Researcher: The target is an aspartyl protease from Poribacteria bacterium.

Target sequence: MRHTTEIKLVNLRDILLVEIGAMNPEDVRRLTIEDALVDTGATRLRLPTSLIEHLGLTPVDTRSARTATGIVERTLYSEVEYTLLERSSTIRVTDLPEGSPVLIGHMLLEELDLCVDMKRGLIYNPTHGDDWIEEQL

Starting minibinder sequence: DLKEFIKEEMKEIPPYNKAYLKMFLKFLIEAYKEWKKNNKGKDLKEFVDKKKKEFYEKYKAEFDKELEEEEEEQ

Predicted structure:
């Protein structure tokens, strides 16, 4: 069952420059992905290279990785600020081939204390003694 | 000026995480102030580039360790 959701991404370097007055807020590199695919088999956020370049993320390391389908090269990129269901955190990004859907790995949900309803294909904020609003930053 | 200098320098450093990026930002501000106060006769970029090597060496092992931890998933 496919689970897609909206995710908003913001270049972390740009935000810090805005905070010190070195960048106009309108120049901050950001994206809204309306149909990012939730893939709990993935660990982190994965983006096609074109979106990574649009966001201005910086490569940190490139390694060969063994996968179920063979050996591939993966590039680890710098952290991006992401927002899911009005909650935000940061996560490092790995690349995907062009044409692949954006993948939301399980760590993004865990960082925000979000759950997946597999029957409805939804991501939601579980009730923890009515503290739903308190977990938004 | 300081803001343009910081903007250009921040383009070149890989921001491994938010804490590293903030430390580098703080380093740049302090290096610029030191240059302006006591070293105006020297080229700013050359002065800061020399101090950047010290910054990278100081934090290199910490960031290599973080990269190794990320690879445990793969």
């Amino acid at each position: 069952m496919r689970h897609t959701t909206e995710i908003k991404l913001v270049n972390l370097r740009d935000i810090l420059l805005v905070e010190i007055g070195a960048m106009n807020p309108e120049d901050v590199r950001r994206l809204t992905i309306e149909d990012a695919l939730v893939d709990t088999g993935a660990t982190r956020l994965r983006l096609p290279t074109s979106l990574i370049e649009h966001l201005g993320l910086t490569p940190v390391d490139t390694r060969s990785a063994r996968t179920a389908t063979g050996i591939v090269e993966r590039t680890l990129y710098s952290e991006v600020e992401y927002t899911l269901l009005e909650r935000s955190s940061t996560i490092r990004v790995t690349d995907l081939p062009e044409g692949s859907p954006v993948l939301i790995g399980h760590m993004l949900l865990e960082e925000l204390d979000l759950c997946v309803d597999m029957k409805r294909g939804l991501i939601y904020n579980p009730t923890h003694g009515d503290d739903w609003i308190e977990e938004q930053l | 000026d300081l803001k343009e200098f910081i903007k250009e320098e921040m383009k070149e450093i890989p921001p491994y995480n938010k804490a590293y990026l903030k430390m580098f930002l703080k380093f740049l501000i302090e290096a610029y102030k030191e240059w302006k106060k006591n070293n105006k006769g020297k080229d700013l970029k050359e002065f800061v580039d020399k101090k950047k090597k010290e910054f990278y060496e100081k934090y290199k092992a910490e960031f290599d360790k973080e990269l190794e931890e990320e690879e445990e998933e793969q």

All structures and binding changes here come from computational predictions, not measurements. What does K7I+K18W do in the binder?

Modeller: Predicted binding is reduced. Lysines in helices 1 and 2 give way to hydrophobic residues, but neither design has a reliable placement on the target, and the two effects cannot be separated. The starting design remains the current lead.

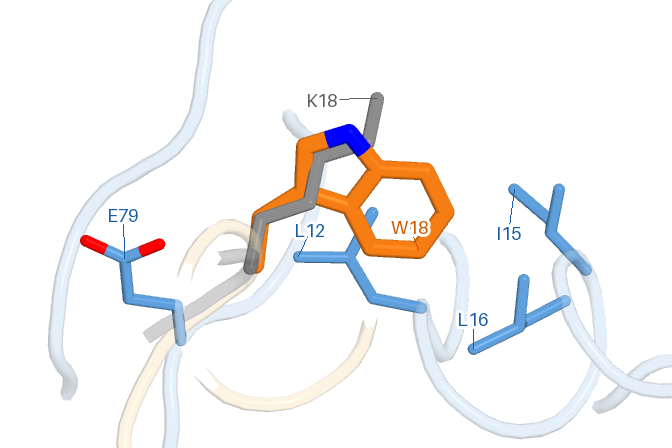
Binder mutation K18W with target L12, I15, L16 and E79, showing the old side chain in gray, the new one in orange and target residues in blue. Dashes in these pictures mark polar contacts in a single prediction; the text follows the consensus of the predictions, so the two can differ.

Researcher: What about K11R, in helix 1?

Modeller: It reduces predicted binding. Arginine keeps the positive charge in a larger, flatter group, but the binder's position is uncertain with either residue, so contacts offer no explanation.

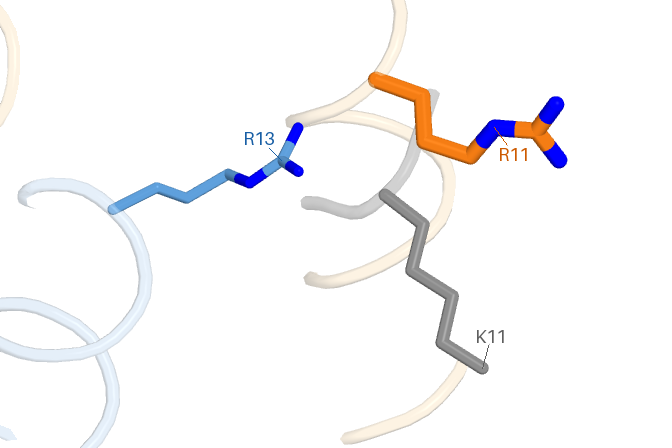
Binder mutation K11R with target R13.

Researcher: And reversing that charge with K11E?

Modeller: Predicted binding is essentially unchanged. Where the lysine has no dependable contacts, the glutamate just grazes target R13. The opposite charges bring no evident benefit, and the binder keeps K11.

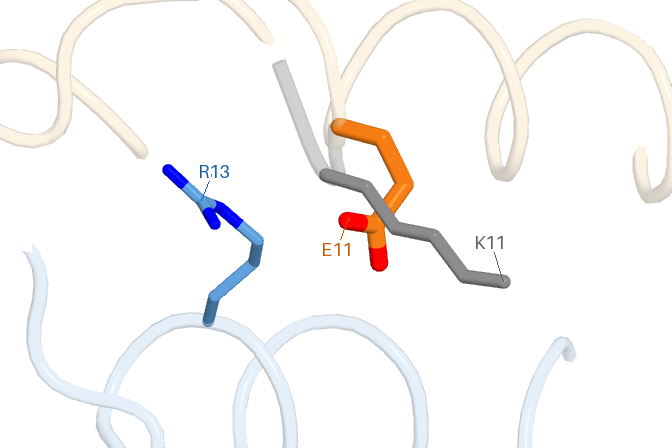
Binder mutation K11E with target R13.

Researcher: How does L67Y fare, in helix 3?

Modeller: This mutant has reduced predicted binding. Tyrosine puts an aromatic ring and a hydroxyl in place of a compact aliphatic group, but neither version docks clearly enough to show why that matters.

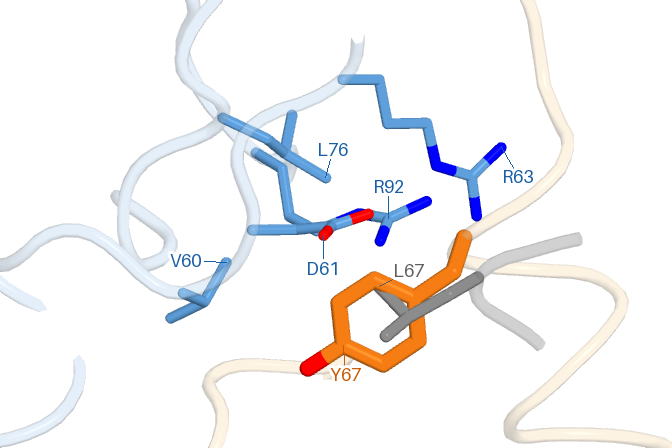
Binder mutation L67Y with target V60, D61, R63, L76 and R92.

Researcher: What happens with L25W, in helix 2?

Modeller: Predicted binding is reduced. Tryptophan may be too bulky here, though that is a guess, since the interface is unresolved before and after.

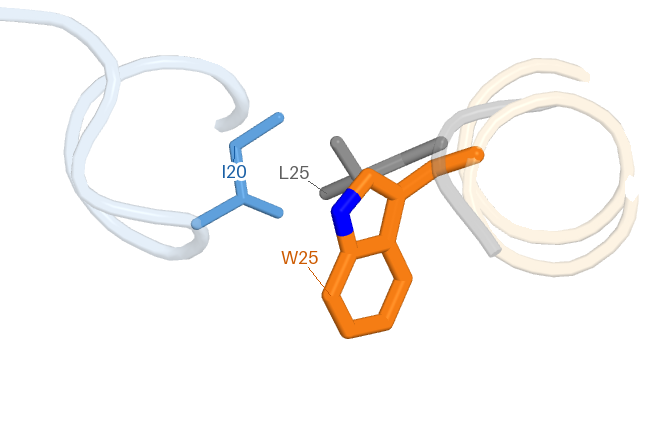
Binder mutation L25W with target I20.

Researcher: And E73A, at the end of helix 3?

Modeller: That leaves predicted binding about the same, so it is not kept. Trimming the acidic side chain to a methyl group leaves the binder's placement unsettled.

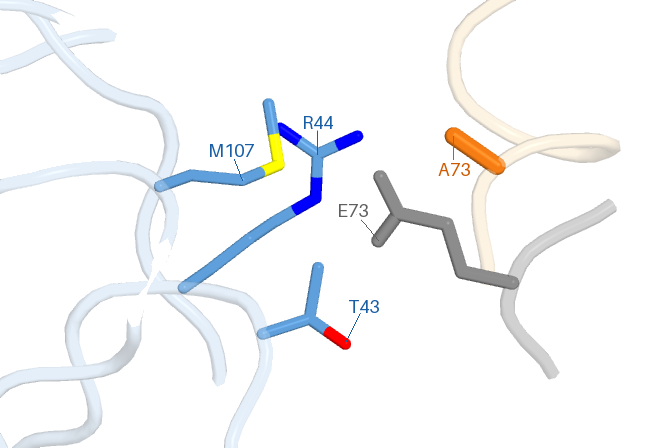
Binder mutation E73A with target T43, R44 and M107.

Researcher: What does E71G do in the same helix?

Modeller: There is little change in predicted binding. Glycine removes the side chain and tends to loosen helices, but neither design offers trustworthy contacts to compare. The glutamate stays.

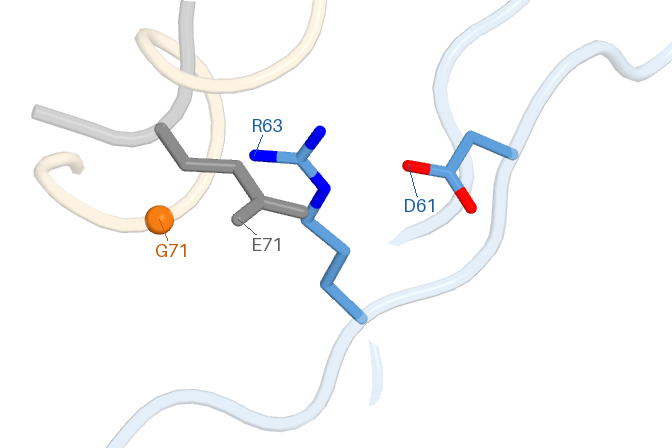
Binder mutation E71G with target D61 and R63.

Researcher: How about L21I, in helix 2?

Modeller: The swap reduces predicted binding. Isoleucine is the same size as leucine but branches nearer the backbone, which may suit the helix less well. There is no well-defined complex to confirm this.

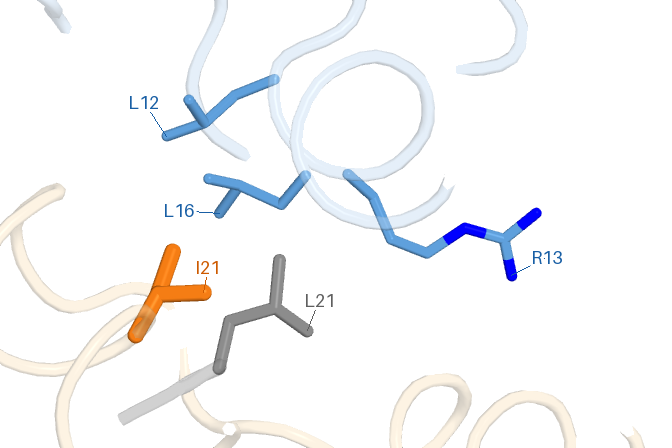
Binder mutation L21I with target L12, R13 and L16.

Researcher: What comes of L25K?

Modeller: Predicted binding is reduced, with the docking still uncertain. Both a charged residue and a large aromatic one do worse at this helix 2 position, suggesting a preference for a medium-sized hydrophobic side chain.

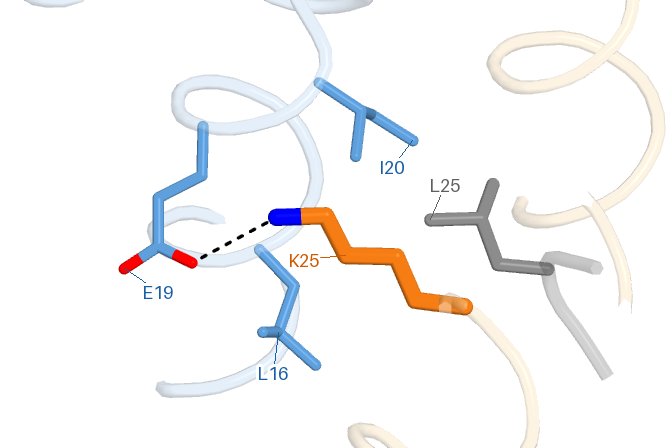
Binder mutation L25K with target L16, E19 and I20.

Researcher: And K3L, early in helix 1?

Modeller: It lowers predicted binding. Leucine is uncharged and shorter than lysine, but without a dependable interface the cause is unclear. The current lead is still the starting design.

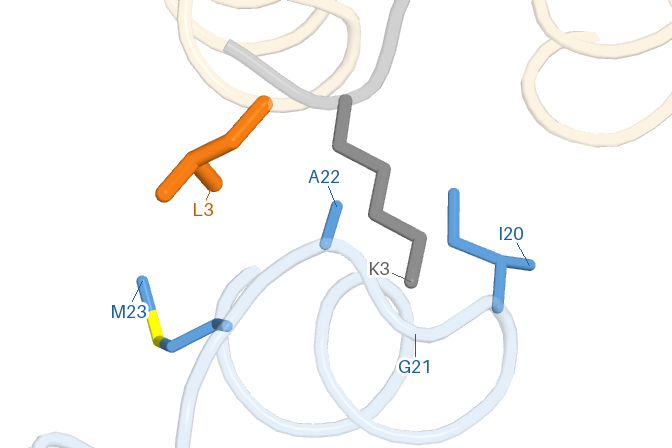
Binder mutation K3L with target I20, G21, A22 and M23.

Researcher: What does I13P do, in the loop after helix 1?

Modeller: Predicted binding is improved. The isoleucine version has no settled placement, whereas the new proline rests against target R13. Proline restricts the backbone, so it may hold the loop in a shape that fits against the arginine's long side chain. This mutant becomes the current lead.

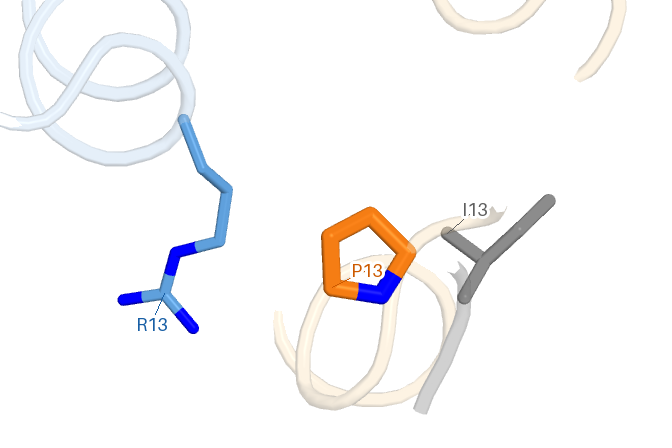
Binder mutation I13P with target R13.

Researcher: And P14N, next door?

Modeller: It improves predicted binding and is carried forward. The proline has no consistent partner, while the asparagine lightly brushes target R13 and V60. Binder E12 gains a backbone hydrogen bond to target R13, and binder P13 shifts from that arginine to target T58. Binder E70 loses its packing against target R92, and binder E73 its backbone hydrogen bond to target T43. The benefit may come from a more flexible loop settling differently, more than from asparagine's own contacts.

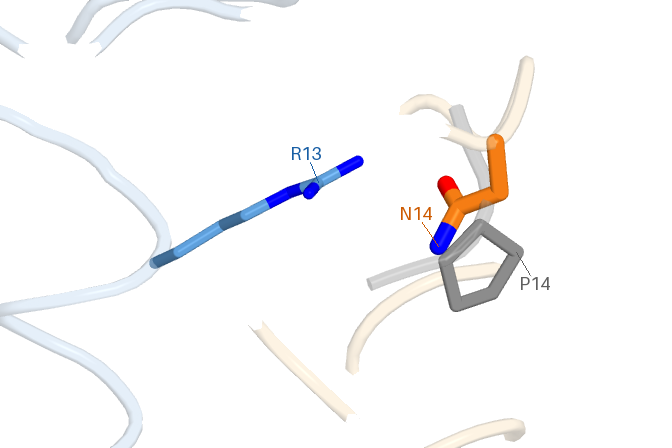
Binder mutation P14N with target R13.

Researcher: What about P15K, in the same loop?

Modeller: Predicted binding is sharply reduced. The proline's backbone hydrogen bonds to target R92, whereas the lysine makes only a glancing contact. Binder P13 also leaves target T58, although binder E70 regains its packing against target R92. Proline probably sets the backbone geometry, and lysine may also be repelled by the arginine. The current lead keeps P15.

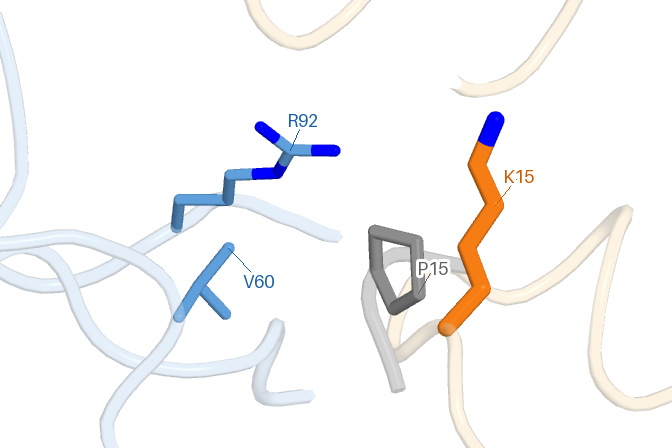
Binder mutation P15K with target V60 and R92.

Researcher: How does A19K+E71L fare?

Modeller: The pair improves predicted binding, and both join the current lead. Binder position 19, in helix 2, has no persistent target contact either way. In helix 3, binder E71 only skims target R63, while L71 packs against it, plausibly along the arginine's hydrocarbon stretch. That hints at a cause, but neither mutation is tested alone.

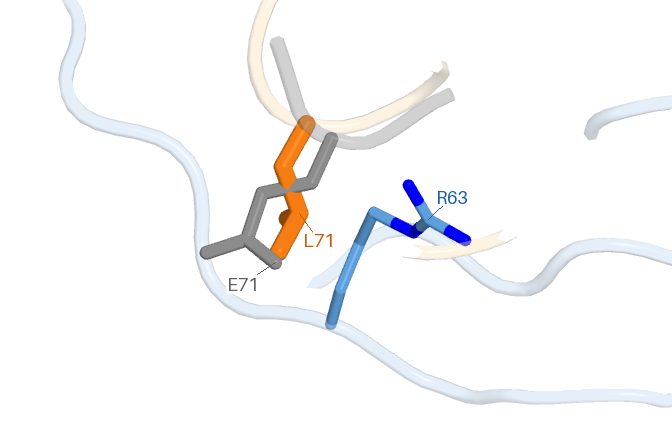
Binder mutation E71L with target R63.

Researcher: What happens with E66Q, in helix 3?

Modeller: Predicted binding is about unchanged. Neutral glutamine gives up the glutamate's salt bridge to target R92 and finds no stable partner, and the bridge from binder E70 to target R44 also goes. The contacts do not explain why these losses cost so little. The mutation is not adopted.

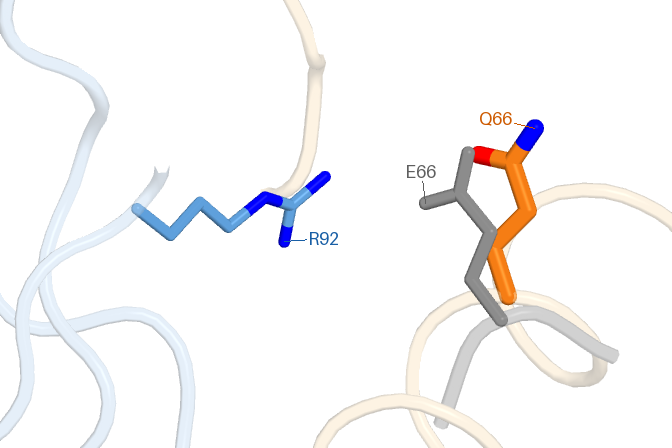
Binder mutation E66Q with target R92.

Researcher: And L71W?

Modeller: Predicted binding improves, making this the current lead. Leucine at this helix 3 position lies against target R63 alone. Tryptophan spreads across target D61, T62, R63, R74, T75 and L76, and hydrogen bonds to D61. Its broad ring likely suits this mix of arginines and aliphatic surface, while its ring NH offers a donor for the aspartate.

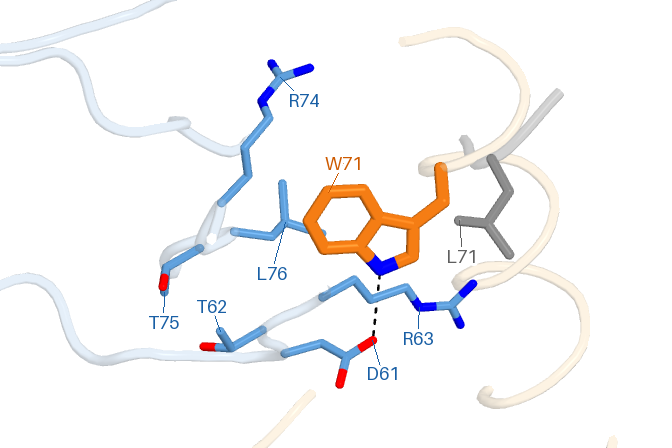
Binder mutation L71W with target D61, T62, R63, R74, T75 and L76.

Researcher: What does K3Y do?

Modeller: It leaves predicted binding roughly unchanged and is not kept. In helix 1, the lysine lies against target G21 and A22, the tyrosine against A22 only. Binder K7 picks up target L17 and A22, while binder I6 loses target I20, so the gains and losses may cancel.

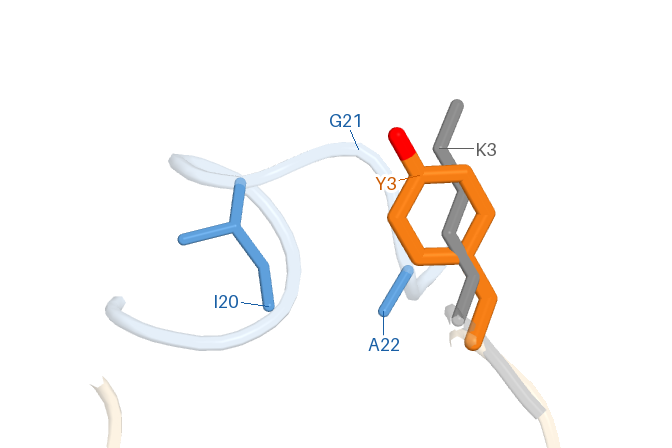
Binder mutation K3Y with target I20, G21 and A22.

Researcher: Which design is best overall?

Modeller: The one carrying I13P+P14N+A19K+E71W relative to the start. Its predicted binding is greatly improved, and its interface is modelled with confidence.

Final sequence: DLKEFIKEEMKEPNPYNKKYLKMFLKFLIEAYKEWKKNNKGKDLKEFVDKKKKEFYEKYKAEFDKELEEEWEEQ

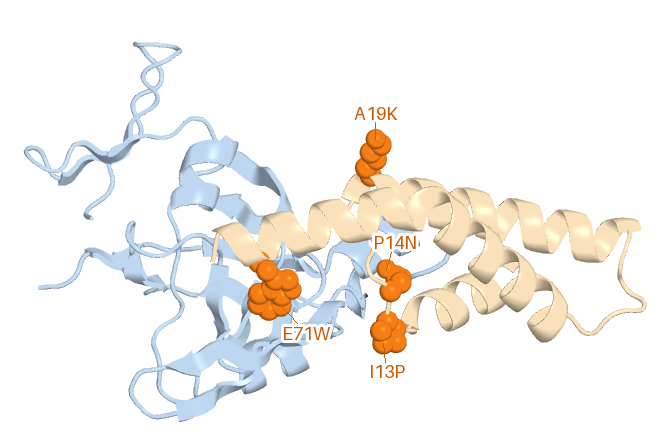
The whole final complex, with the target in pale blue, the binder in pale orange and side chains that differ from the start as orange spheres.

Researcher: So what does this target want from a binder?

Modeller: The predictions favor aliphatic side chains against the target's hydrophobic helical patch of L12, L16, L17 and I20. Binder I6, M10, L21 and L25 cover it, helped by K18 and K22. Leucine is preferred over isoleucine at binder position 21, and over tryptophan or lysine at 25. Nearby, binder position 3 accepts lysine or tyrosine but does worse with leucine, and position 11 accepts lysine or glutamate but does worse with arginine.

In the binder's loop, they favor proline at 13, against target T58, asparagine over proline at 14, and proline at 15, whose backbone bonds to target R92. Lysine at 15 is the clearest thing to avoid.

Along binder helix 3, they favor leucine over tyrosine at 67 and a broad aromatic side chain with a hydrogen bond donor, tryptophan, at 71, covering the target surface around D61 and R63. Binder E66, E68, E70 and E73 form salt bridges with the target's R44, R63 and R92 arginine patch, though the charge at binder position 66 appears dispensable. Bulk thus appears to help where there is a wide surface to cover: the tryptophan that improves predicted binding at 71 reduces it at 25.